Client: Which part of the target does this binder cover? The target is Protein ElaA, and the binder is an antibody Fv with a heavy chain (HC) and a light chain (LC), each numbered sequentially from its first residue.
Target sequence (ElaA): MTLSWTCKKFNDLSLTELYELLQLRSEVFVVEQACAFQDIDGQDMAAYHLLGHTPDGKLAAYARLFDAGIAYEEVSIGRVIVAPKFRRFGLGQELMRQAIAHCEQYFAPQPIKIGAQQYLERFYSSFGFVQCGDMYLEDGIPHIPMRRS
Starting binder, both chains: VH: EVQLQESGPSLVKPSQTLSLTCSVTGDSITRYLLSWIRKFPGNKLEYMGYIDFNGNIDYHPSLKSRISITRDTSKNQYYLQLNSVTTEDTATYYCARANLRYWGQGTSVTVSS VL: DIVLTQSPATLSVTPGDSVSLSCRASQSVWIFLHWYQQKSHESPRLLIKYVKKLLSGIPSRFSGSGSGTDFTLSINSVETEDFGMYFCQQDFSDPYTFGGGTKLEIK

Folding the sequences together gives this model.
């Protein structure tokens, strides 16, 4: 399955694009994870939003990208999602390749820091991320900070 | 070290097509978003558009009918074409990468009969 | 289009003076306001991103401040290599736009 990739600053999103990405984040991080937290955290206006659409226009993949000095001292990738309906197509690897490539093209090559859910450590390690701090709980879910040089 | 260098004619006649090249050394262009910017006499800067590493293009709306940004990955070059030029297109033209973080040296173009 | 108005157009100072350069946006650009320097016969150089983030290799005498529509580039104790043009630039909304520039020149 080949996705169509777009990456837009907050103000360049259409209302429909904004609604759909927030709906997907709510579905995954709040409903599916059964975790009541404020996913819409006031940082979306300072971010680039990476969207992966299917050929028939369904939002299948998403990530939120920050330049250095906004979320972390480093460049950051967060809110990494493959929509539940599309998880059987290997899209998580393509999403991460695209996120890293977009960070490099917009922000120049720089270190990238993520707050990874701990069970995904091997997945992120395959892209060159290395744990850079102790495990912590975020809304009751184990996370580890990881950095890609 | 990655470097950008603009090249092309310094003089173009009105109604002709301006064609410029941005040559990249030190890395493959398949990893870059490349933008074109111009500086008019009087120090006014204008963003013209970009091409990203996937080949997606965005143009400034005022130029959309006459501008073309392309690339040739085998030559490690980006290209700007601006059709139907007038004297108001006289400017120094720059290529820049990483969302205007790094700029080439610029090339001056005069549109005159 | 978002218009960026820079003032003053020209600022004449003696090395050692401290100066402030103004950039005003016609509508809010949030944090998406950046500062460039361009010296004679050189290409623009990015000094500051996102209002106040100083780029690596830029002297600490440069700083940025402001929010929303009103922004300032400050140079504490101007040095002789600082003379040239300064531009603000926004990338909050397409099309990206630049200010008209402030020329910093020796008195």
């Amino acid at each position: 399955m080949t996705l169509s990739w777009t990456c837009k600053k907050f103000n360049d999103l259409s209302l429909t694009e904004l609604y759909e990405l927030l709906q997907l984040r709510s579905e995954v991080f709040v409903v599916e994870q059964a975790c009541a937290f404020q996913d819409i955290d006031g940082q979306d206006m300072a971010a680039y939003h990476l969207l992966g659409h299917t050929p028939d226009g369904k939002l299948a993949a998403y990530a939120r990208l920050f330049d250095a000095g906004i979320a972390y001292e480093e460049v950051s990738i967060g809110r990494v999602i493959v929509a539940p309906k599309f998880r059987r197509f290997g899209l998580g690897q393509e999403l991460m390749r695209q996120a890293i490539a977009h960070c490099e093209q917009y922000f120049a090559p720089q270190p990238i820091k993520i707050g990874a859910q701990q069970y995904l450590e091997r997945f992120y390690s395959s892209f060159g991320f290395v744990q850079c701090g102790d495990m912590y709980l975020e809304d009751g879910i184990p996370h580890i900070p990881m950095r890609r040089s | 070290e990655v470097q950008l260098q603009e090249s092309g004619p310094s003089l173009v006649k009105p109604s002709q097509t301006l064609s410029l090249t941005c040559s990249v050394t030190g890395d493959s262009i398949t990893r870059y978003l490349l933008s074109w910017i111009r500086k008019f006499p009087g120090n006014k800067l204008e963003y013209m558009g970009y091409i990203d590493f996937n080949g997606n293009i965005d143009y400034h709306p005022s130029l959309k009918s006459r501008i073309s940004i392309t690339r040739d990955t085998s030559k490690n070059q980006y290209y700007l074409q601006l059709n139907s030029v007038t004297t108001e297109d006289t400017a120094t033209y720059y290529c820049a990468r990483a969302n205007l973080r790094y700029w080439g040296q610029g090339t001056s173009v005069t549109v005159s009969s | 289009d978002i218009v960026l108005t820079q003032s003053p157009a020209t600022l004449s100072v003696t090395p050692g003076d401290s100066v402030s350069l103004s950039c005003r946006a016609s509508q809010s650009v949030w944090i998406f306001l950046h500062w460039y320097q361009q010296k004679s016969h050189e290409s623009p150089r990015l000094l500051i991103k996102y209002v106040k983030k100083l780029l690596s290799g830029i002297p600490s005498r440069f700083s940025g401040s402001g929010s929303g529509t009103d922004f300032t580039l400050s140079i504490n104790s101007v040095e002789t290599e600082d003379f040239g043009m300064y531009f603000c630039q926004q990338d909050f909304s397409d099309p990206y736009t630049f200010g008209g520039g402030t020329k910093l020149e020796i008195k």

Consultant: It covers a mixed surface. One part is a helical stretch of the target running from Gln98 to Phe107, which includes His102, Glu104 and Gln105. Beside it lie the strand residues Trp5, Thr6, Lys9 and Tyr48, the helix residues Asn11, Asp12, Met45 and Ala46, and a loop from Asp67 to Ile70. So there are greasy patches, acidic groups and a lysine close together. In the starting model, HC Arg31 forms a salt bridge with target Glu104, HC Arg101 forms one with target Asp67, and the light chain lies over Lys9, Asn11, Met45, Ala46 and the loop. Structures and effects alike are computed, the effects from scoring of the interface, and none has been measured in an experiment.

Client: The starting design is the reference, then. Take a variant with two light-chain mutations, Ile31Phe in CDR-L1 and Phe92Lys in CDR-L3. Good idea or bad idea for binding?

Consultant: Bad idea; predicted binding drops sharply. In the reference, LC Ile31 sits against target Ala46 and Ile70, and LC Phe92 against target Asn11. After the change, the model cannot place either new side chain with confidence, so those contacts can't be counted on. Swapping an aromatic ring for a charged, flexible lysine may be part of the problem, but the two mutations are not separated. The starting design stays the reference.

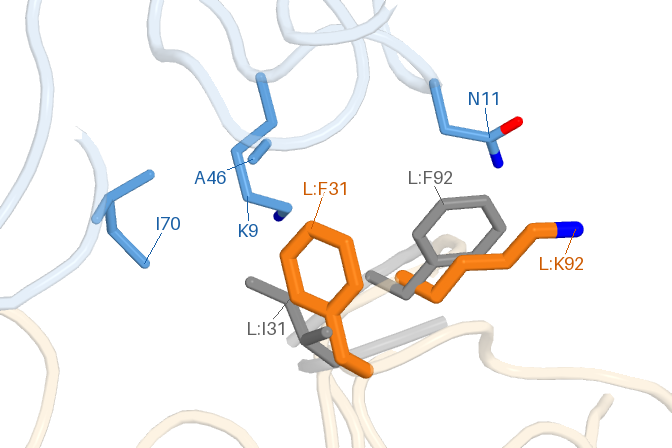
LC Ile31Phe and Phe92Lys, with the old side chains in gray, the new ones in orange and target residues Lys9, Asn11, Ala46 and Ile70 in blue. These views use one predicted model apiece and draw its polar contacts as dashes; the text counts only contacts that most of the models share.

Client: Next, a single mutation in CDR-H2: HC Phe53Ile. Describe its consequence.

Consultant: Improvement, by prediction, and a plain one. HC Phe53 rests against target His102 and Gln105. Ile53 keeps both contacts, adds target Ala101, and its backbone hydrogen-bonds to Gln105. Nearby, HC Asn54 gains a hydrogen bond to target His102. A compact aliphatic side chain probably suits this stretch of helix better than a flat ring. Phe53Ile is carried forward, and the variant becomes the reference.

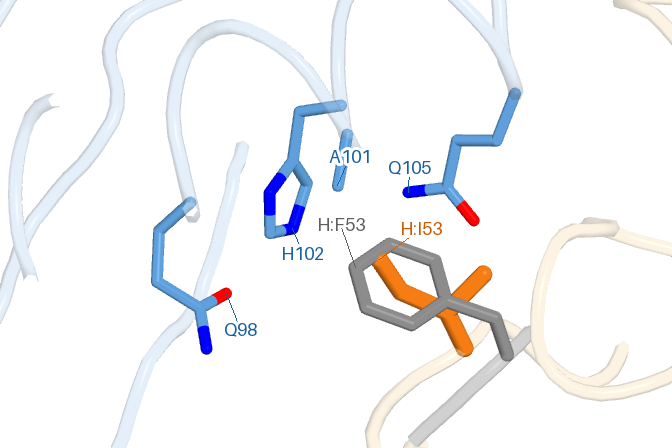
HC Phe53Ile beside target residues Gln98, Ala101, His102 and Gln105.

Client: Now two heavy-chain mutations together: Asn54Asp in CDR-H2 and Ala98Asn in CDR-H3. Verdict?

Consultant: Beneficial, the predictions say, again by a plain margin. HC Asn54 hydrogen-bonds to target His102; Asp54 keeps that bond and also lies against target Trp5. HC Ala98 only touches target Ala108, whereas the side chain of Asn98 hydrogen-bonds to the backbone of target Glu104 and Gln105 and rests on Gln105 and Ala108. A likely reason is that both new side chains bring polarity or charge to places where the target can answer it. The pair can't be split into individual credits. Both mutations are carried forward into the new reference.

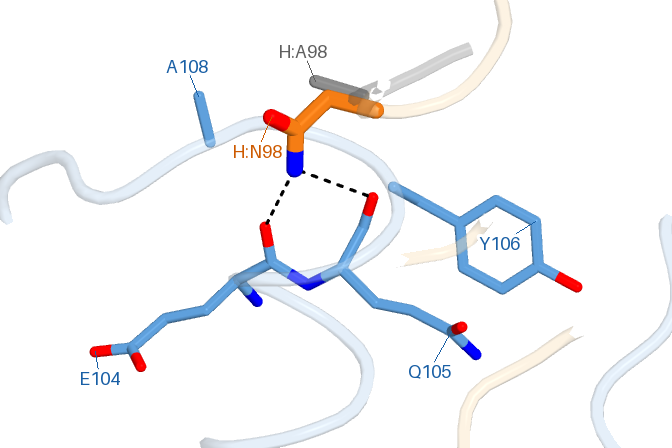
HC Ala98Asn beside target residues Glu104, Gln105, Tyr106 and Ala108.

Client: Consider HC Arg101Asn in CDR-H3 with LC Tyr50Trp in CDR-L2. Is that likely to make the binder stickier toward the target?

Consultant: No, it is predicted to be less sticky. HC Arg101 holds a salt bridge with target Asp67 and lies along target Phe107. Asn101 merely grazes Tyr106, Phe107 and Ala108. LC Trp50, in contrast, keeps what Tyr50 has, a hydrogen bond to target Asp67 and contact with Asp67 and Ile70, and adds target Tyr48. LC Lys49 also picks up a salt bridge with Asp67. The loss of arginine's positive charge opposite an acidic residue is the likelier cause, though the tryptophan is not cleared. The reference is unchanged.

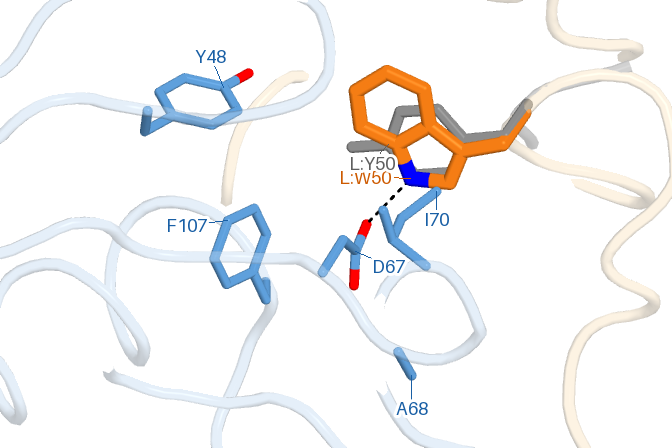
LC Tyr50Trp beside target residues Tyr48, Asp67, Ala68, Ile70 and Phe107.

Client: What about HC Leu33Val in CDR-H1 with LC Tyr96Phe in CDR-L3: good idea or bad idea?

Consultant: Bad idea; predicted affinity falls, by a plain margin. HC Val33 reproduces the contacts of Leu33, namely a backbone hydrogen bond to target Gln105 and packing against Gln105 and Tyr106. LC Tyr96 hydrogen-bonds to target Lys9, while Phe96 can only lie against it. Phenylalanine lacks the hydroxyl, so that lost bond is a reasonable suspect. Still, the mutations come as a pair, and the smaller valine may matter too. The reference stays as it is.

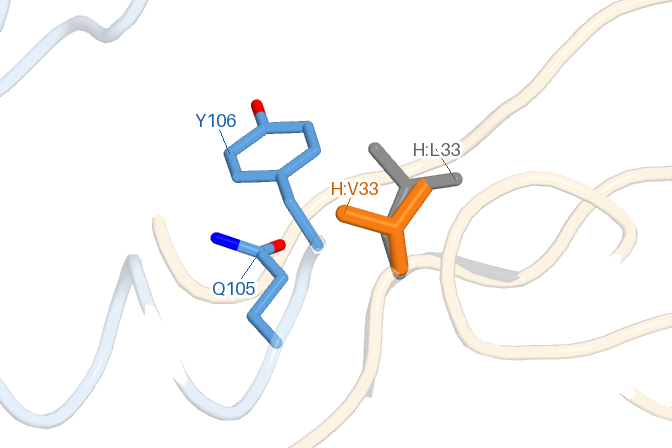
HC Leu33Val beside target residues Gln105 and Tyr106.

Client: Back to CDR-H2, with HC Asp52Ser and Asp54Asn together. A verdict on the consequence?

Consultant: Decline, and a large one in the predictions. HC residue 52 has only marginal contact with target Gln105, whether it is aspartate or serine. At 54, asparagine keeps the hydrogen bond to target His102 but loses the contact with target Trp5. Elsewhere, HC Leu33 loses its backbone hydrogen bond to Gln105. Two negative charges disappear at once near a histidine, which may explain the drop, but the variant doesn't show which aspartate matters more. The reference is kept.

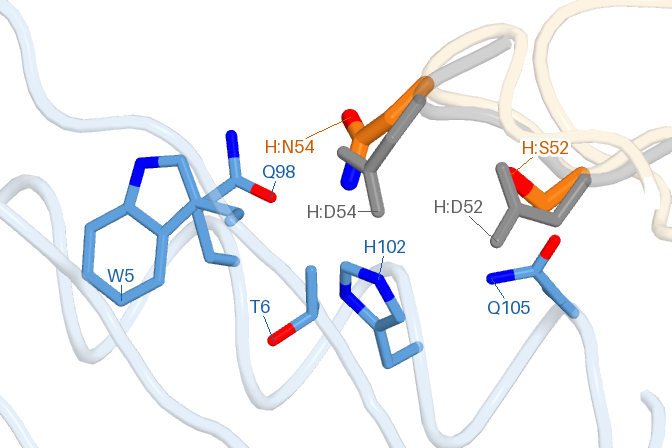
HC Asp52Ser and Asp54Asn beside target residues Trp5, Thr6, Gln98, His102 and Gln105.

Client: And the same two positions with other side chains, HC Asp52Thr and Asp54Ser? Verdict?

Consultant: Detrimental, with a large predicted loss. Thr52 again just brushes target Gln105. Ser54 has no steady contact with the target, so both the hydrogen bond to His102 and the contact with Trp5 are gone. HC Ile53 also loses its contact with His102. Serine is short and uncharged, which fits the idea that this spot wants reach and negative charge. Since residue 52 changes as well, that remains an inference. The reference does not move.

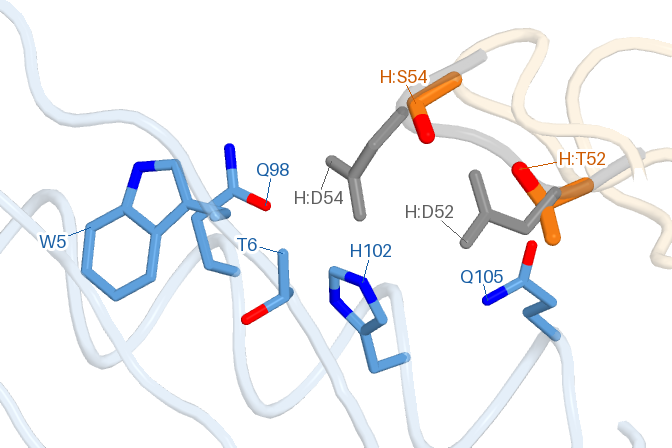
HC Asp52Thr and Asp54Ser beside target residues Trp5, Thr6, Gln98, His102 and Gln105.

Client: On the light chain, take Ile31Gln in CDR-L1 with Asp91Trp in CDR-L3. Is the binder likely to be stickier?

Consultant: No, stickiness is predicted to stay about the same. In the current reference LC Ile31 makes only light contact with target Ala46 and Ile70, and Gln31 does likewise. LC residue 91 hydrogen-bonds to target Lys9 through its backbone, which survives the change to tryptophan. Around them, HC Arg101 loses its salt bridge with target Asp67 while LC Lys49 gains one, and LC Tyr96 gains a hydrogen bond to target Asp12. These shifts may offset each other. Neither mutation is carried forward.

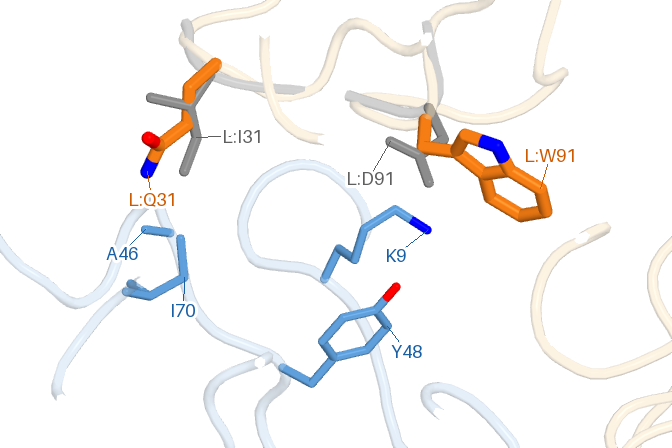
LC Ile31Gln and Asp91Trp beside target residues Lys9, Ala46, Tyr48 and Ile70.

Client: A single mutation in CDR-H1, then: HC Tyr32Phe. Good or bad idea?

Consultant: Neither, really; binding is predicted to hold steady. Tyrosine and phenylalanine both make only slight contact with target Gln105. Losing the hydroxyl probably costs little because Tyr32 makes no hydrogen bond to the target. HC Leu33 does lose its backbone hydrogen bond to Gln105 in this model, without a clear effect on the outcome. The reference keeps Tyr32.

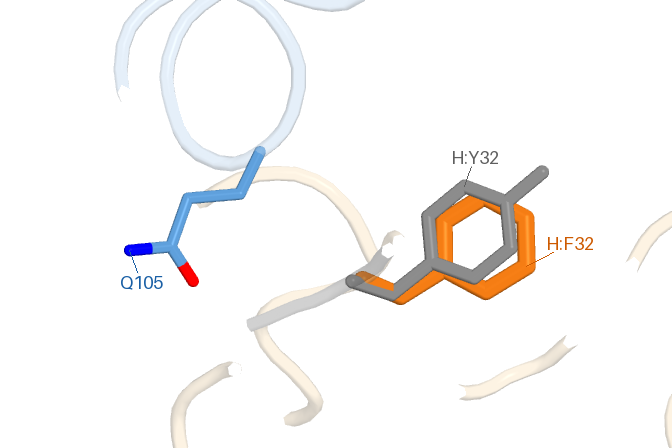
HC Tyr32Phe beside target residue Gln105.

Client: Now HC Asp54His in CDR-H2 with LC Trp30His in CDR-L1. The consequence?

Consultant: Decline, predicted to be large. HC His54 still hydrogen-bonds to target His102 and lies against it, but the contact with Trp5 is lost, as is the negative charge. HC Ile53 also loses contact with target Ala101 and His102. LC His30 keeps the contacts of Trp30 with target Met45 and Ala46, though it is a smaller, more polar ring. The missing charge at 54 is a plausible cause, but LC position 30 can't be excluded. The reference remains in place.

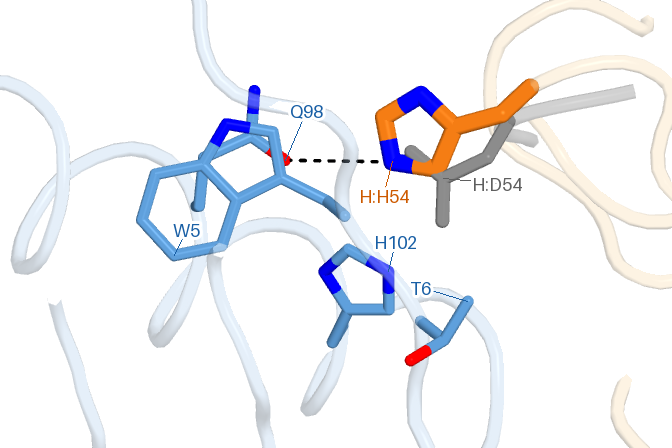
HC Asp54His beside target residues Trp5, Thr6, Gln98 and His102.

Client: Staying in CDR-H2, HC Asn56His on its own. Verdict?

Consultant: Neutral, as far as the predictions go. The side chain of HC Asn56 hydrogen-bonds to the backbone of target Trp5. His56 gives that up and rests against target Thr6 instead. One contact seems to stand in for the other. Asn56 stays in the reference.

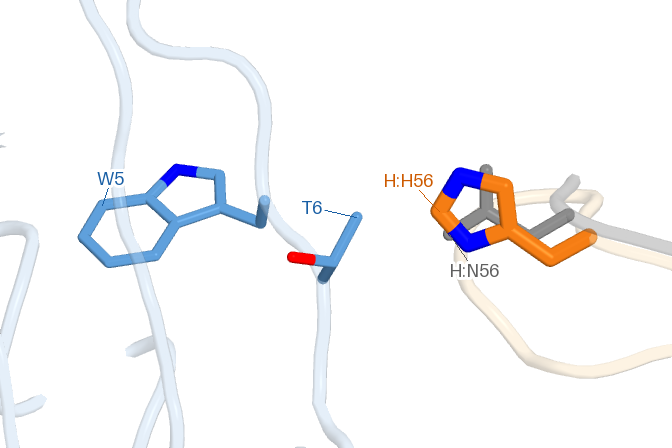
HC Asn56His beside target residues Trp5 and Thr6.

Client: Two light-chain mutations: Trp30Tyr in CDR-L1 and Asp94Thr in CDR-L3. Likely to be stickier?

Consultant: Yes, likely stickier by prediction, and plainly so. LC Tyr30 keeps the contacts of Trp30 with target Met45 and Ala46. LC Asp94 sits near target Asp12, negative against negative; Thr94 is neutral and only skims it. LC Tyr96 also gains a hydrogen bond to Asp12. Relief of that repulsion is an attractive explanation, but the variant does not isolate it from Trp30Tyr. Both mutations are carried forward, giving a new reference.

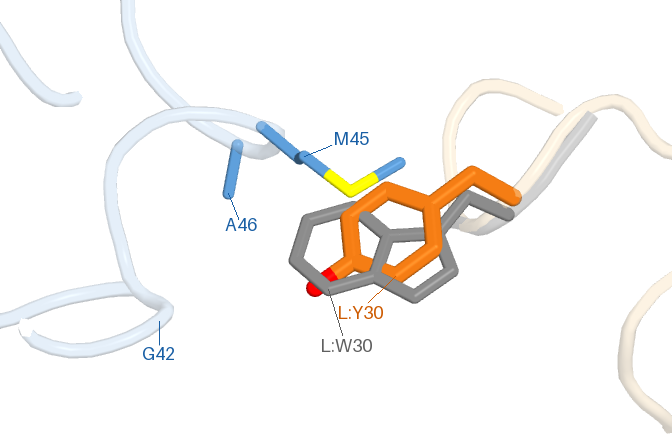
LC Trp30Tyr beside target residues Gly42, Met45 and Ala46.

Client: From there, HC Tyr32Phe again, this time with LC Lys49Arg in the framework. Good idea or bad idea?

Consultant: Neither; predicted binding is about level. HC Phe32 grazes target Gln105 just as Tyr32 does. LC Lys49 is only loosely in contact with target Asp67, and Arg49 forms a salt bridge with it. HC Arg101 already pairs with Asp67, so a second positive partner may add little. The reference is unchanged.

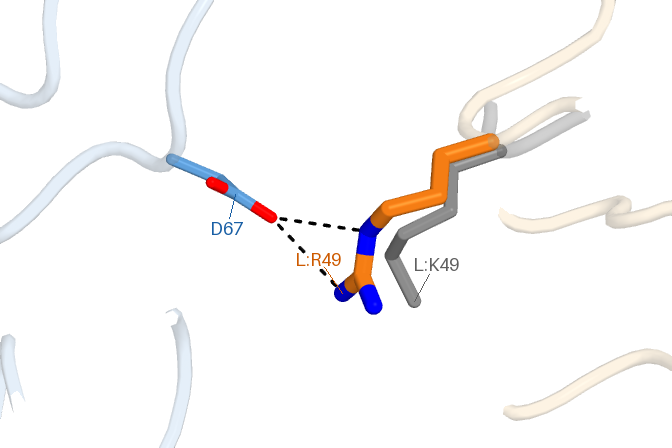
LC Lys49Arg beside target residue Asp67.

Client: And LC Lys49Arg with Ser93Arg in CDR-L3? One word.

Consultant: None, meaning no clear predicted change. Arg49 again forms the salt bridge with target Asp67. At 93, serine and arginine alike make only faint contact with target Asn11, so the larger, charged side chain appears to find no firm partner. Neither mutation is adopted.

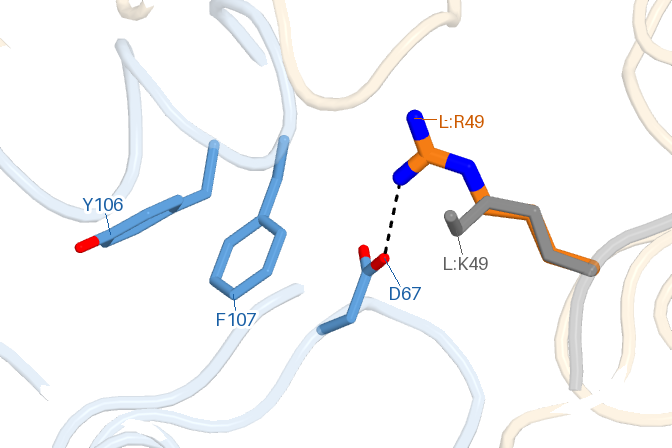
LC Lys49Arg beside target residues Asp67, Tyr106 and Phe107.

Client: Which design is the best overall, and how does it compare with the start?

Consultant: It is the reference carrying HC Phe53Ile, Asn54Asp and Ala98Asn with LC Trp30Tyr and Asp94Thr. It is predicted to bind far better than the starting design, and its modelled interface is confident. Whether it really binds is unknown.
Final binder, both chains: VH: EVQLQESGPSLVKPSQTLSLTCSVTGDSITRYLLSWIRKFPGNKLEYMGYIDIDGNIDYHPSLKSRISITRDTSKNQYYLQLNSVTTEDTATYYCARNNLRYWGQGTSVTVSS VL: DIVLTQSPATLSVTPGDSVSLSCRASQSVYIFLHWYQQKSHESPRLLIKYVKKLLSGIPSRFSGSGSGTDFTLSINSVETEDFGMYFCQQDFSTPYTFGGGTKLEIK

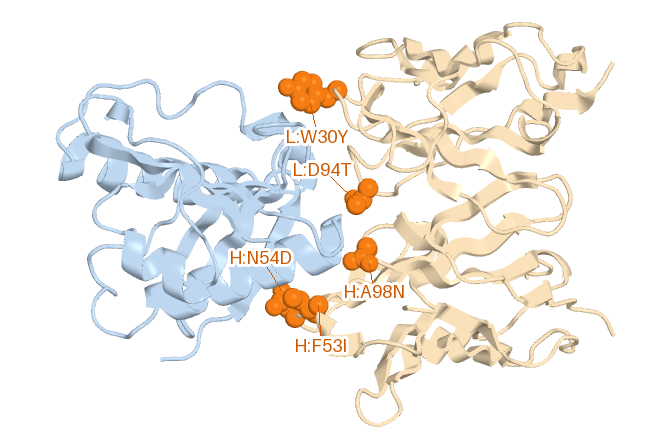
The whole final complex, with the target in pale blue, the binder in pale orange and the side chains that differ from the start as orange spheres.

Client: So what does this target want from a binder?

Consultant: On the heavy chain, the predictions favor a compact aliphatic residue at 53, against target Ala101, His102 and Gln105. They favor aspartate at 54, facing His102 and Trp5: asparagine, serine and histidine all come out far worse there, though always alongside another mutation. Asparagine at 98 looks useful for reaching the backbone of Glu104 and Gln105, though it arrived together with Asp54. Arginine at 101 is best kept opposite Asp67, with the caution that its replacement was tested only in a pair. HC Arg31 has a matching acidic partner in Glu104, but no variant tests it.

On the light chain, the favored picture is an aromatic residue at 30 over Met45 and Ala46, tyrosine at 96 for its hydrogen bonds to Lys9 and Asp12, and no negative charge at 94 near Asp12. All three rest on paired mutations. Lysine at 92 is best avoided, with the same doubt.

Some positions look tolerant: HC 32 and 56, and LC 49 and 93. An extra salt bridge to Asp67 from LC 49 brings no clear gain. The broad lesson is to match charge and polarity where the target offers a partner, and not to expect every added contact to improve predicted binding.